# Side-chain changes in an antibody Fv modelled against a YCII-related protein

## The starting design and how it sits

The starting design is an antibody Fv facing a YCII-related domain-containing protein from an unclassified Amycolatopsis. All structures and binding effects described here are computed predictions, not measurements.

Target sequence: MRYLLTLHMNPTLWGTLTDDQKNAVYEGHGDFIKLVTETGEMVETKALAEPATTKTVQVKDGVAQTKTGGYVESEAFLCGYYVVDVESEDRAVELAAKIPDAQYTAVEVRQVVHEG

Starting design: VH: DVQLQESGPSLVKPSQTLSLTCSVTGDSITRLQWSWIRKFPGNRLEYMGYVDYSGSTSYNPSLKSRISITRDTSKNQYYLDLNSVTTEDTATYYCANQFMGYWGQGTLVTVSA VL: DIVLTQSPATLSVTPGNSVSLSCRASQSVYPFLHWYQQKSHESPRLLIKFTDVRNSGIPSRFSGSGSGTDFTLSINSVETEDFGMYFCQQSAYDPYTFGGGTKLEIK

Predicted structure:
Amino acid sequence: MRYLLTLHMNPTLWGTLTDDQKNAVYEGHGDFIKLVTETGEMVETKALAEPATTKTVQVKDGVAQTKTGGYVESEAFLCGYYVVDVESEDRAVELAAKIPDAQYTAVEVRQVVHEG
Amino acid sequence: DVQLQESGPSLVKPSQTLSLTCSVTGDSITRLQWSWIRKFPGNRLEYMGYVDYSGSTSYNPSLKSRISITRDTSKNQYYLDLNSVTTEDTATYYCANQFMGYWGQGTLVTVSA
Amino acid sequence: DIVLTQSPATLSVTPGNSVSLSCRASQSVYPFLHWYQQKSHESPRLLIKFTDVRNSGIPSRFSGSGSGTDFTLSINSVETEDFGMYFCQQSAYDPYTFGGGTKLEIK
């Protein structure tokens, strides 16, 4: 079963962290990548561009309208993700808890269905 | 502690293949991206390419027809092959995991007839 | 390819004074902009990663800032061991690229 684990950045909270805490986050991602690669559970991981570059597109009366920013206003922004292939939802949740972002913001766990 | 060590020839003839090995101790080459970077005379740095956690590679397009980066996870080593070298390829070659700040000491490779 | 333009090419400073080094990207790479120091006969040393995060063991006189396309490395109260080359590097887009460098030298 495949799960999307979405990572969120909270700029206000990030600004309160020390350099040591921030370095631990980056190192923890490296440790997590090593873990899920060695167990064969890793499918892919990507970081996303800064949220300020986000474009939201809506079509009204057949006309495309574009705004800068997310669809939903939030203090925390999607900044990256993992896709993992695991034996159960419980394992996906267990893995999400090992991602450093779970300590400071949150990791959302959502099953990937209907793969194309 | 993490150590990276480049090894290979210091002199290569034009049209030959430059082959280098990076030996890594203290960390796994499945952790993030592991790179080859070179420094030309005149202090210009060029990012050559990397092998990532999945074994996938990315190469500088300027080198894509000539470069190959491979790895052996059982030996914790990764490799550079640069084909059809010219004197323009004379440089100090580094292996690195630049995100973690790990660099080898560098090896000077001279391409000369 | 993302072009990183560093300025000035050479910066002369008296030890004890503060300096700022500039790196401008041809498009936004924030926050994937990193700073390296390289002294003669040494490997590059990672100073700042992800725009403003000081790498472990780097003295607090080094700091980074920036957004979008404009990035700065600041060195407060330059010490004699700080002289050498400084490079910015982006890892937002393949191929990763380096700036041309700034030489920090004694005035």
């Amino acid at each position: 079963m495949r799960y999307l684990l979405t990572l969120h950045m909270n700029p206000t909270l990030w600004g309160t962290l020390t350099d040591d805490q921030k370095n631990a986050v980056y190192e923890g991602h490296g440790d997590f990548i090593k873990l899920v690669t060695e167990t064969g559970e890793m499918v892919e991981t990507k970081a996303l561009a800064e949220p300020a570059t986000t474009k939201t597109v809506q079509v009204k009366d057949g006309v495309a309208q574009t705004k800068t920013g997310g669809y939903v206003e939030s203090e925390a922004f999607l900044c990256g993700y993992y896709v993992v292939d695991v034996e159960s939802e419980d394992r996906a949740v267990e893995l999400a808890a090992k991602i450093p972002d779970a300590q400071y913001t949150a990791v959302e766990v959502r099953q990937v269905v209907h793969e194309g | 502690d993490v150590q990276l060590q480049e090894s290979g020839p210091s002199l290569v003839k034009p049209s030959q293949t430059l082959s280098l090995t990076c030996s890594v101790t203290g960390d796994s080459i499945t952790r993030l991206q592991w790179s080859w970077i070179r420094k030309f005379p005149g202090n210009r740095l060029e990012y050559m390419g990397y092998v990532d956690y999945s074994g996938s590679t990315s190469y500088n397009p300027s080198l894509k027809s000539r470069i190959s980066i491979t790895r052996d996870t059982s030996k914790n080593q990764y490799y550079l092959d640069l084909n059809s070298v010219t004197t323009e390829d004379t440089a100090t070659y580094y292996c690195a995991n630049q995100f973690m700040g790990y660099w080898g000491q560098g090896t000077l490779v001279t391409v000369s007839a | 390819d993302i072009v990183l333009t560093q300025s000035p090419a050479t910066l002369s400073v008296t030890p004890g004074n503060s300096v700022s080094l500039s790196c401008r990207a041809s498009q936004s790479v924030y926050p994937f902009l990193h700073w390296y120091q390289q002294k003669s006969h040494e490997s590059p040393r990672l100073l700042i990663k992800f725009t403003d995060v000081r790498n472990s063991g780097i003295p607090s006189r080094f700091s980074g800032s920036g957004s979008g396309t404009d990035f700065t490395l600041s060195i407060n109260s330059v010490e004699t061991e700080d002289f050498g080359m400084y490079f910015c590097q982006q890892s937002a887009y393949d191929p990763y690229t380096f700036g041309g460098g700034t030489k920090l030298e004694i005035k």

Heavy- and light-chain residues carry the prefixes H: and L:, target residues carry none, and numbering is sequential along each chain.

The Fv lies along a helical stretch of the target. CDR-L2 covers D19, K22, N23 and Y26, while CDR-H1 covers G30 to T37. H:Y53 in CDR-H2 reaches the neighbouring strand at T45, and CDR-L1 meets A47 and E50. Each design is compared with the reference, the best so far, initially the starting design.

## H:S28G

Against the reference, H:S28G likely ties on binding. The CDR-H1 serine rests against K34, which glycine only grazes, so this side-chain contact seems to contribute little. The change is not kept.

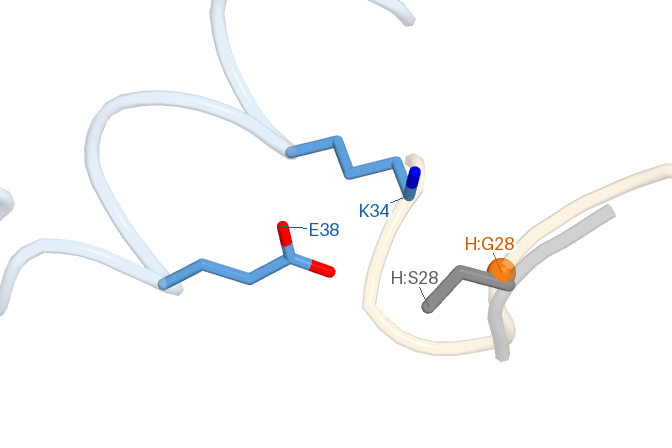
H:S28G near K34 and E38, with the old side chain gray, the new one orange and target residues blue. Dashes in these pictures mark polar contacts in a single prediction; the text counts only contacts that most of the models share.

## L:D52E and L:R54Y

The variant with L:D52E and L:R54Y is predicted to bind far less strongly than the reference. It cannot be placed reliably on the target. In CDR-L2, L:D52 only brushes D19 and K22, but L:R54 forms a salt bridge with D19 and a backbone hydrogen bond to N23. Tyrosine cannot supply that charge, a plausible but unisolated cause. Neither change is kept.

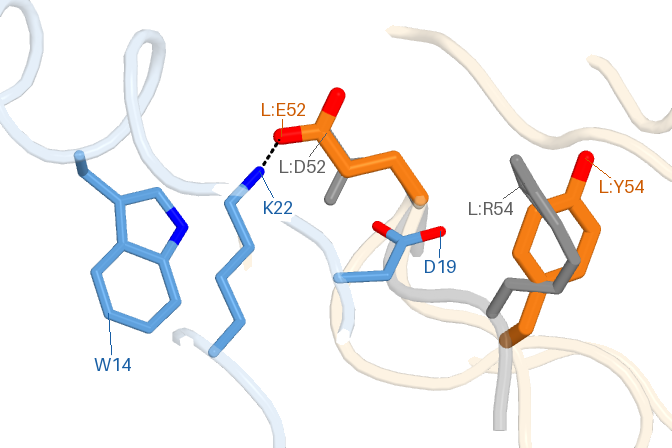
L:R54Y and L:D52E with W14, D19 and K22.

## H:T30Y, L:V53D and L:R54N

Together, H:T30Y, L:V53D and L:R54N sharply reduce predicted binding. The model finds no dependable placement. Tyrosine adds bulk where H:T30 meets T37, aspartate puts charge where L:V53 lies against K22 and Y26, and asparagine cannot form the D19 salt bridge. Any could be responsible, and all are discarded.

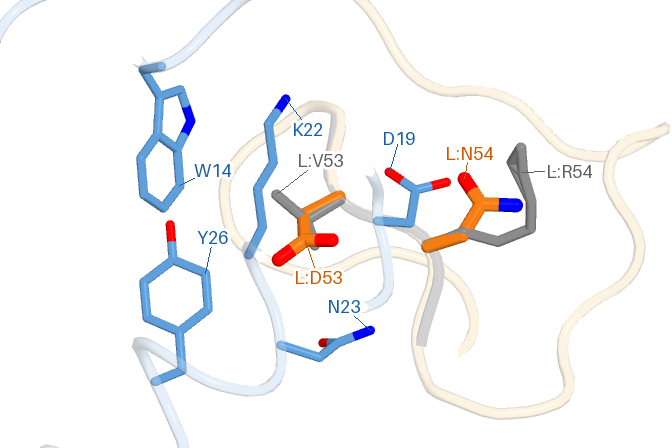
L:V53D and L:R54N near D19, K22, N23 and Y26, with the variant laid onto the earlier pose.

## H:S28L, L:Y30A and L:K49A

The combination of H:S28L, L:Y30A and L:K49A likely loses to the reference on binding. Its position on the target is uncertain. Leucine enlarges the residue beside K34, while the alanines remove the ring that L:Y30 sets against E50 and the amine with which framework L:K49 hydrogen-bonds to N23. These effects cannot be separated, and the reference stands.

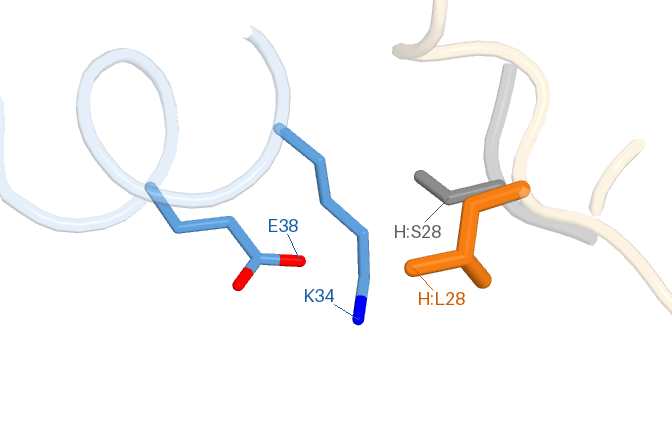
H:S28L with K34 and E38.

## H:Y53D

The H:Y53D variant is expected to bind far more weakly than the reference. No convincing complex emerges. The tyrosine lies against I33, M42 and T45 and hydrogen-bonds to the T45 backbone. A short, charged aspartate presumably can neither cover this largely nonpolar patch nor reach that backbone. Tyrosine stays.

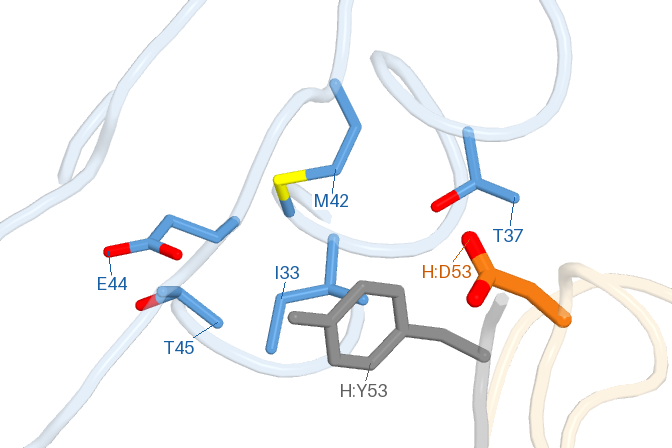
H:Y53D near I33, M42 and T45, with the variant laid onto the earlier pose.

## H:L32Q, L:D52Y and L:R54T

The computed effect of H:L32Q, L:D52Y and L:R54T is a large drop in binding. The binding mode is unresolved. Glutamine replaces a leucine touching G30 and I33, tyrosine enlarges a peripheral residue, and threonine removes the charge facing D19. That recurring loss implicates L:R54 without isolating it. None is kept.

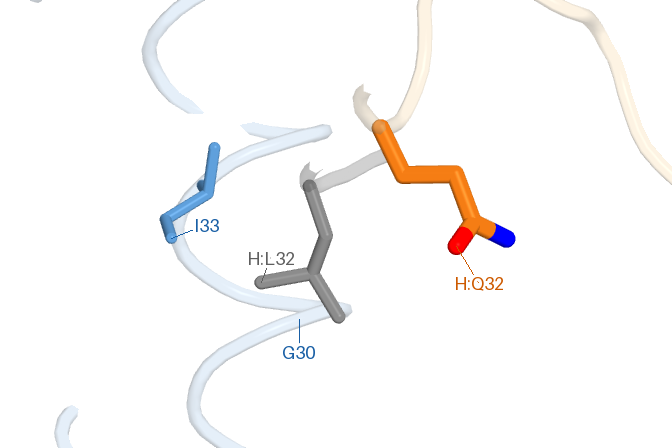
H:L32Q near G30 and I33, with the variant laid onto the earlier pose.

## H:T30V

Against the reference, H:T30V likely wins on binding. Threonine contacts T37, whereas valine contacts both T37 and K34. Exchanging a hydroxyl for a methyl may suit the nonpolar stem of the lysine. Elsewhere, L:S28 gains a hydrogen bond to E50. This design becomes the reference.

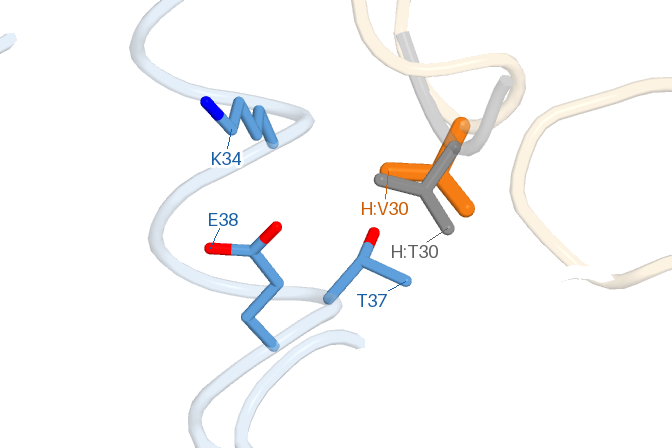
H:T30V with K34, T37 and E38.

## H:R31G, H:L32R and L:Y30F

The variant carrying H:R31G, H:L32R and L:Y30F is predicted to bind more strongly than the reference. Glycine gives up the contacts of H:R31: a salt bridge with D31, a hydrogen bond to the E27 backbone, and packing against G30 and K34. H:R32 takes over the salt bridge, hydrogen-bonds to the G30 backbone where leucine merely touched that residue, and lies against K34 despite their like charges.

The loop also engages K34 differently. H:D27 gains a salt bridge to it, and H:S28 and H:V30 exchange side-chain packing for backbone hydrogen bonds, with H:V30 leaving T37. L:F30 contacts E50 as tyrosine did. The reorganised loop plausibly explains the gain, though no single change can be credited. All three enter the reference.

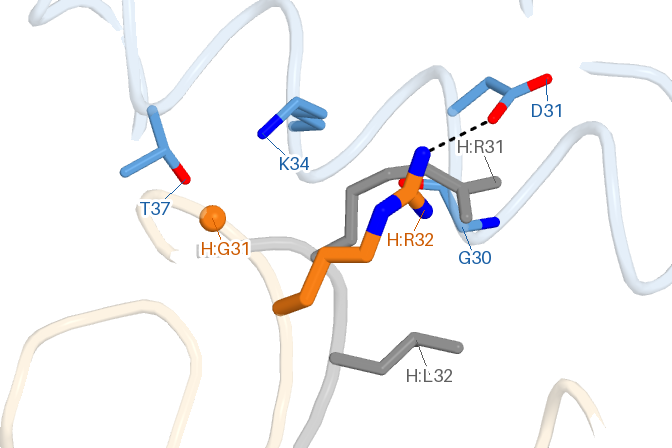
H:R31G and H:L32R near G30, D31, K34 and T37, with the old binder laid onto the new pose.

## H:Y53L and L:F50Y

Pairing H:Y53L with L:F50Y greatly reduces modelled binding. Leucine retains I33 but loses M42, T45 and the hydrogen bond, and H:V30 loses a contact with E38. In CDR-L2, L:Y50 meets Y26 just as phenylalanine does, so the heavy-chain change is the likelier cause. Both are dropped.

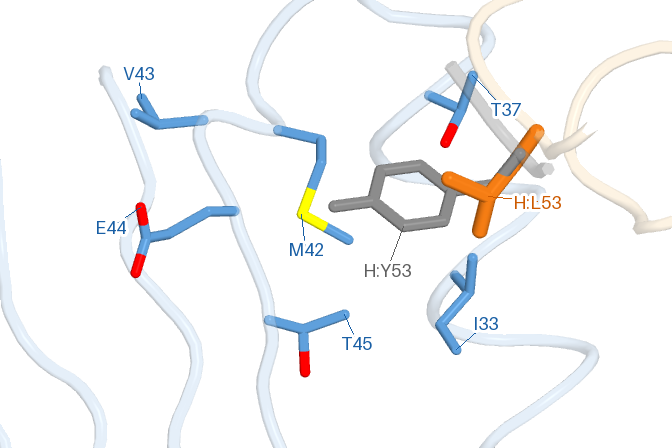
H:Y53L with I33, M42 and T45.

## H:G31L

H:G31L likely loses heavily to the reference on binding. Glycine hardly touches the helix, while leucine contacts K34, T37 and E38. However, both backbone hydrogen bonds to K34 disappear, as does the contact of H:V30 with E38. This loop arrangement appears to need glycine's small size or flexibility, so glycine stays.

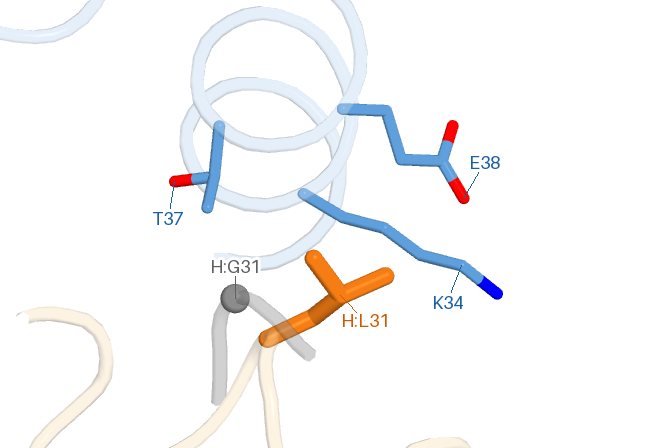
H:G31L with K34, T37 and E38.

## H:S28D and H:V30I

The variant with H:S28D and H:V30I is expected to bind about as strongly as the reference. Aspartate approaches the like-charged E38, and isoleucine lacks valine's contact with it. Both backbone hydrogen bonds to K34 survive, however, and may matter more than these side chains. The reference is unchanged.

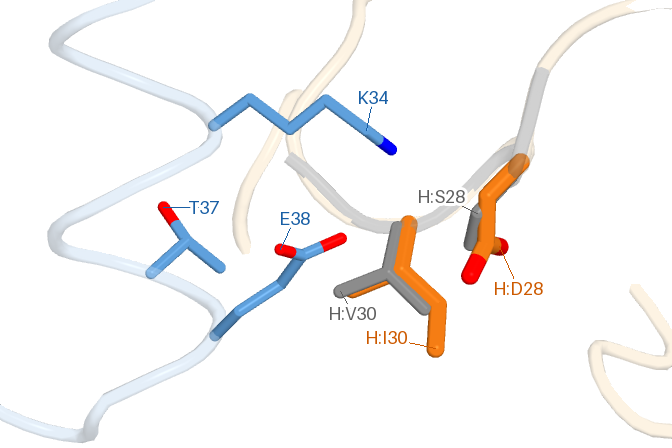
H:V30I and H:S28D with K34, T37 and E38.

## L:K49S and L:N55K

Together, L:K49S and L:N55K improve predicted binding. Serine relinquishes the hydrogen bond to N23, and L:K55 supplies one where asparagine scarcely reached. A lysine may meet the N23 amide more comfortably from CDR-L2 than from the framework, although the exchange alone does not explain the gain. The pair joins the reference.

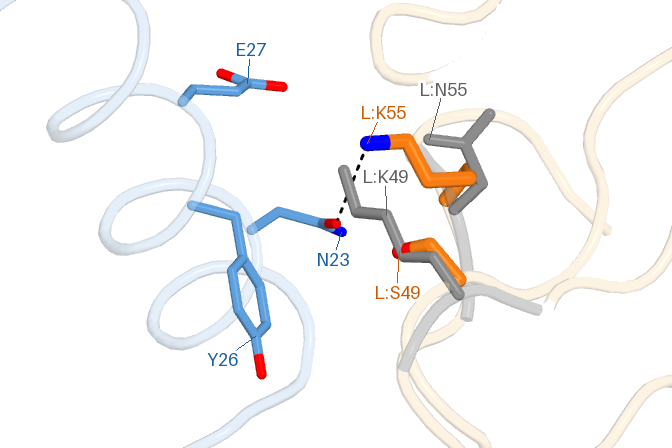
L:K49S and L:N55K with N23, Y26 and E27.

## H:G31D and H:Y53F

Against the reference, H:G31D with H:Y53F likely loses by a wide margin on binding. Aspartate presses against K34 near the like-charged E38, and the loop's backbone hydrogen bonds to K34 vanish, as with leucine. Phenylalanine preserves the ring contacts but lacks the hydroxyl to bond with T45. Either may contribute, and neither is kept.

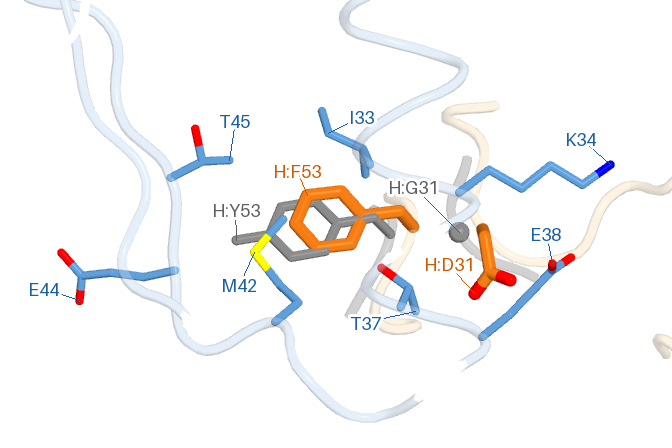
H:Y53F and H:G31D with I33, K34, E38, M42 and T45.

## H:R32L

The H:R32L variant is predicted to bind less strongly than the reference. Leucine touches G30 but forfeits the D31 salt bridge, and the backbone hydrogen bonds to K34 go too. New contacts of H:V30 with T37 and H:Y53 with E44 do not compensate. Arginine appears to help seat the loop and is retained.

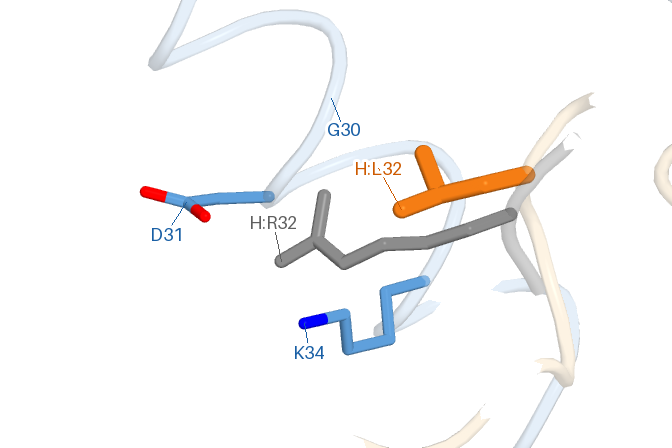
H:R32L with G30, D31 and K34.

## L:D52S

L:D52S does essentially nothing to computed binding. Aspartate skims D19 and K22, and serine only D19. This tolerance supports L:R54 as the more sensitive position in the earlier combinations. The reference stands.

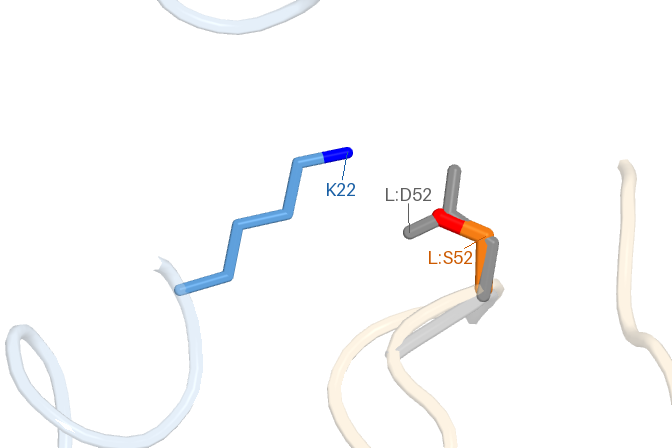
L:D52S with K22.

## The resulting design and what the target favors

The best design carries H:T30V, H:R31G, H:L32R, L:Y30F, L:K49S and L:N55K. It is predicted to bind far better than the start, with a confidently modelled interface.

Final design: VH: DVQLQESGPSLVKPSQTLSLTCSVTGDSIVGRQWSWIRKFPGNRLEYMGYVDYSGSTSYNPSLKSRISITRDTSKNQYYLDLNSVTTEDTATYYCANQFMGYWGQGTLVTVSA VL: DIVLTQSPATLSVTPGNSVSLSCRASQSVFPFLHWYQQKSHESPRLLISFTDVRKSGIPSRFSGSGSGTDFTLSINSVETEDFGMYFCQQSAYDPYTFGGGTKLEIK

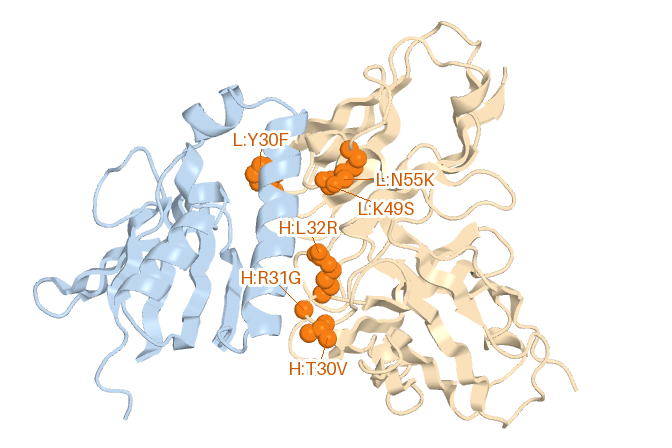
The final complex, with the target pale blue, the binder pale orange and side chains that differ from the start as orange spheres.

The predictions favor a CDR-H1 that holds K34 through H:D27 and the backbones of H:S28 and H:V30, with glycine at H:31 and arginine at H:32 facing D31. They favor tyrosine at H:53, covering I33, M42 and T45 while bonding to the strand. In the light chain, they favor arginine at L:54 for D19 and lysine at L:55, paired with serine at L:49, for N23. Aromatic rings at L:30, L:32 and L:50 meet E50, A47 and Y26, though their individual importance is unestablished.

H:28 and L:52 tolerate the small substitutions tried. The predictions argue against adding a side chain at H:31 in this loop arrangement, replacing H:Y53, or removing the positive charges facing D31 and D19, although the evidence for D19 comes only from combined changes.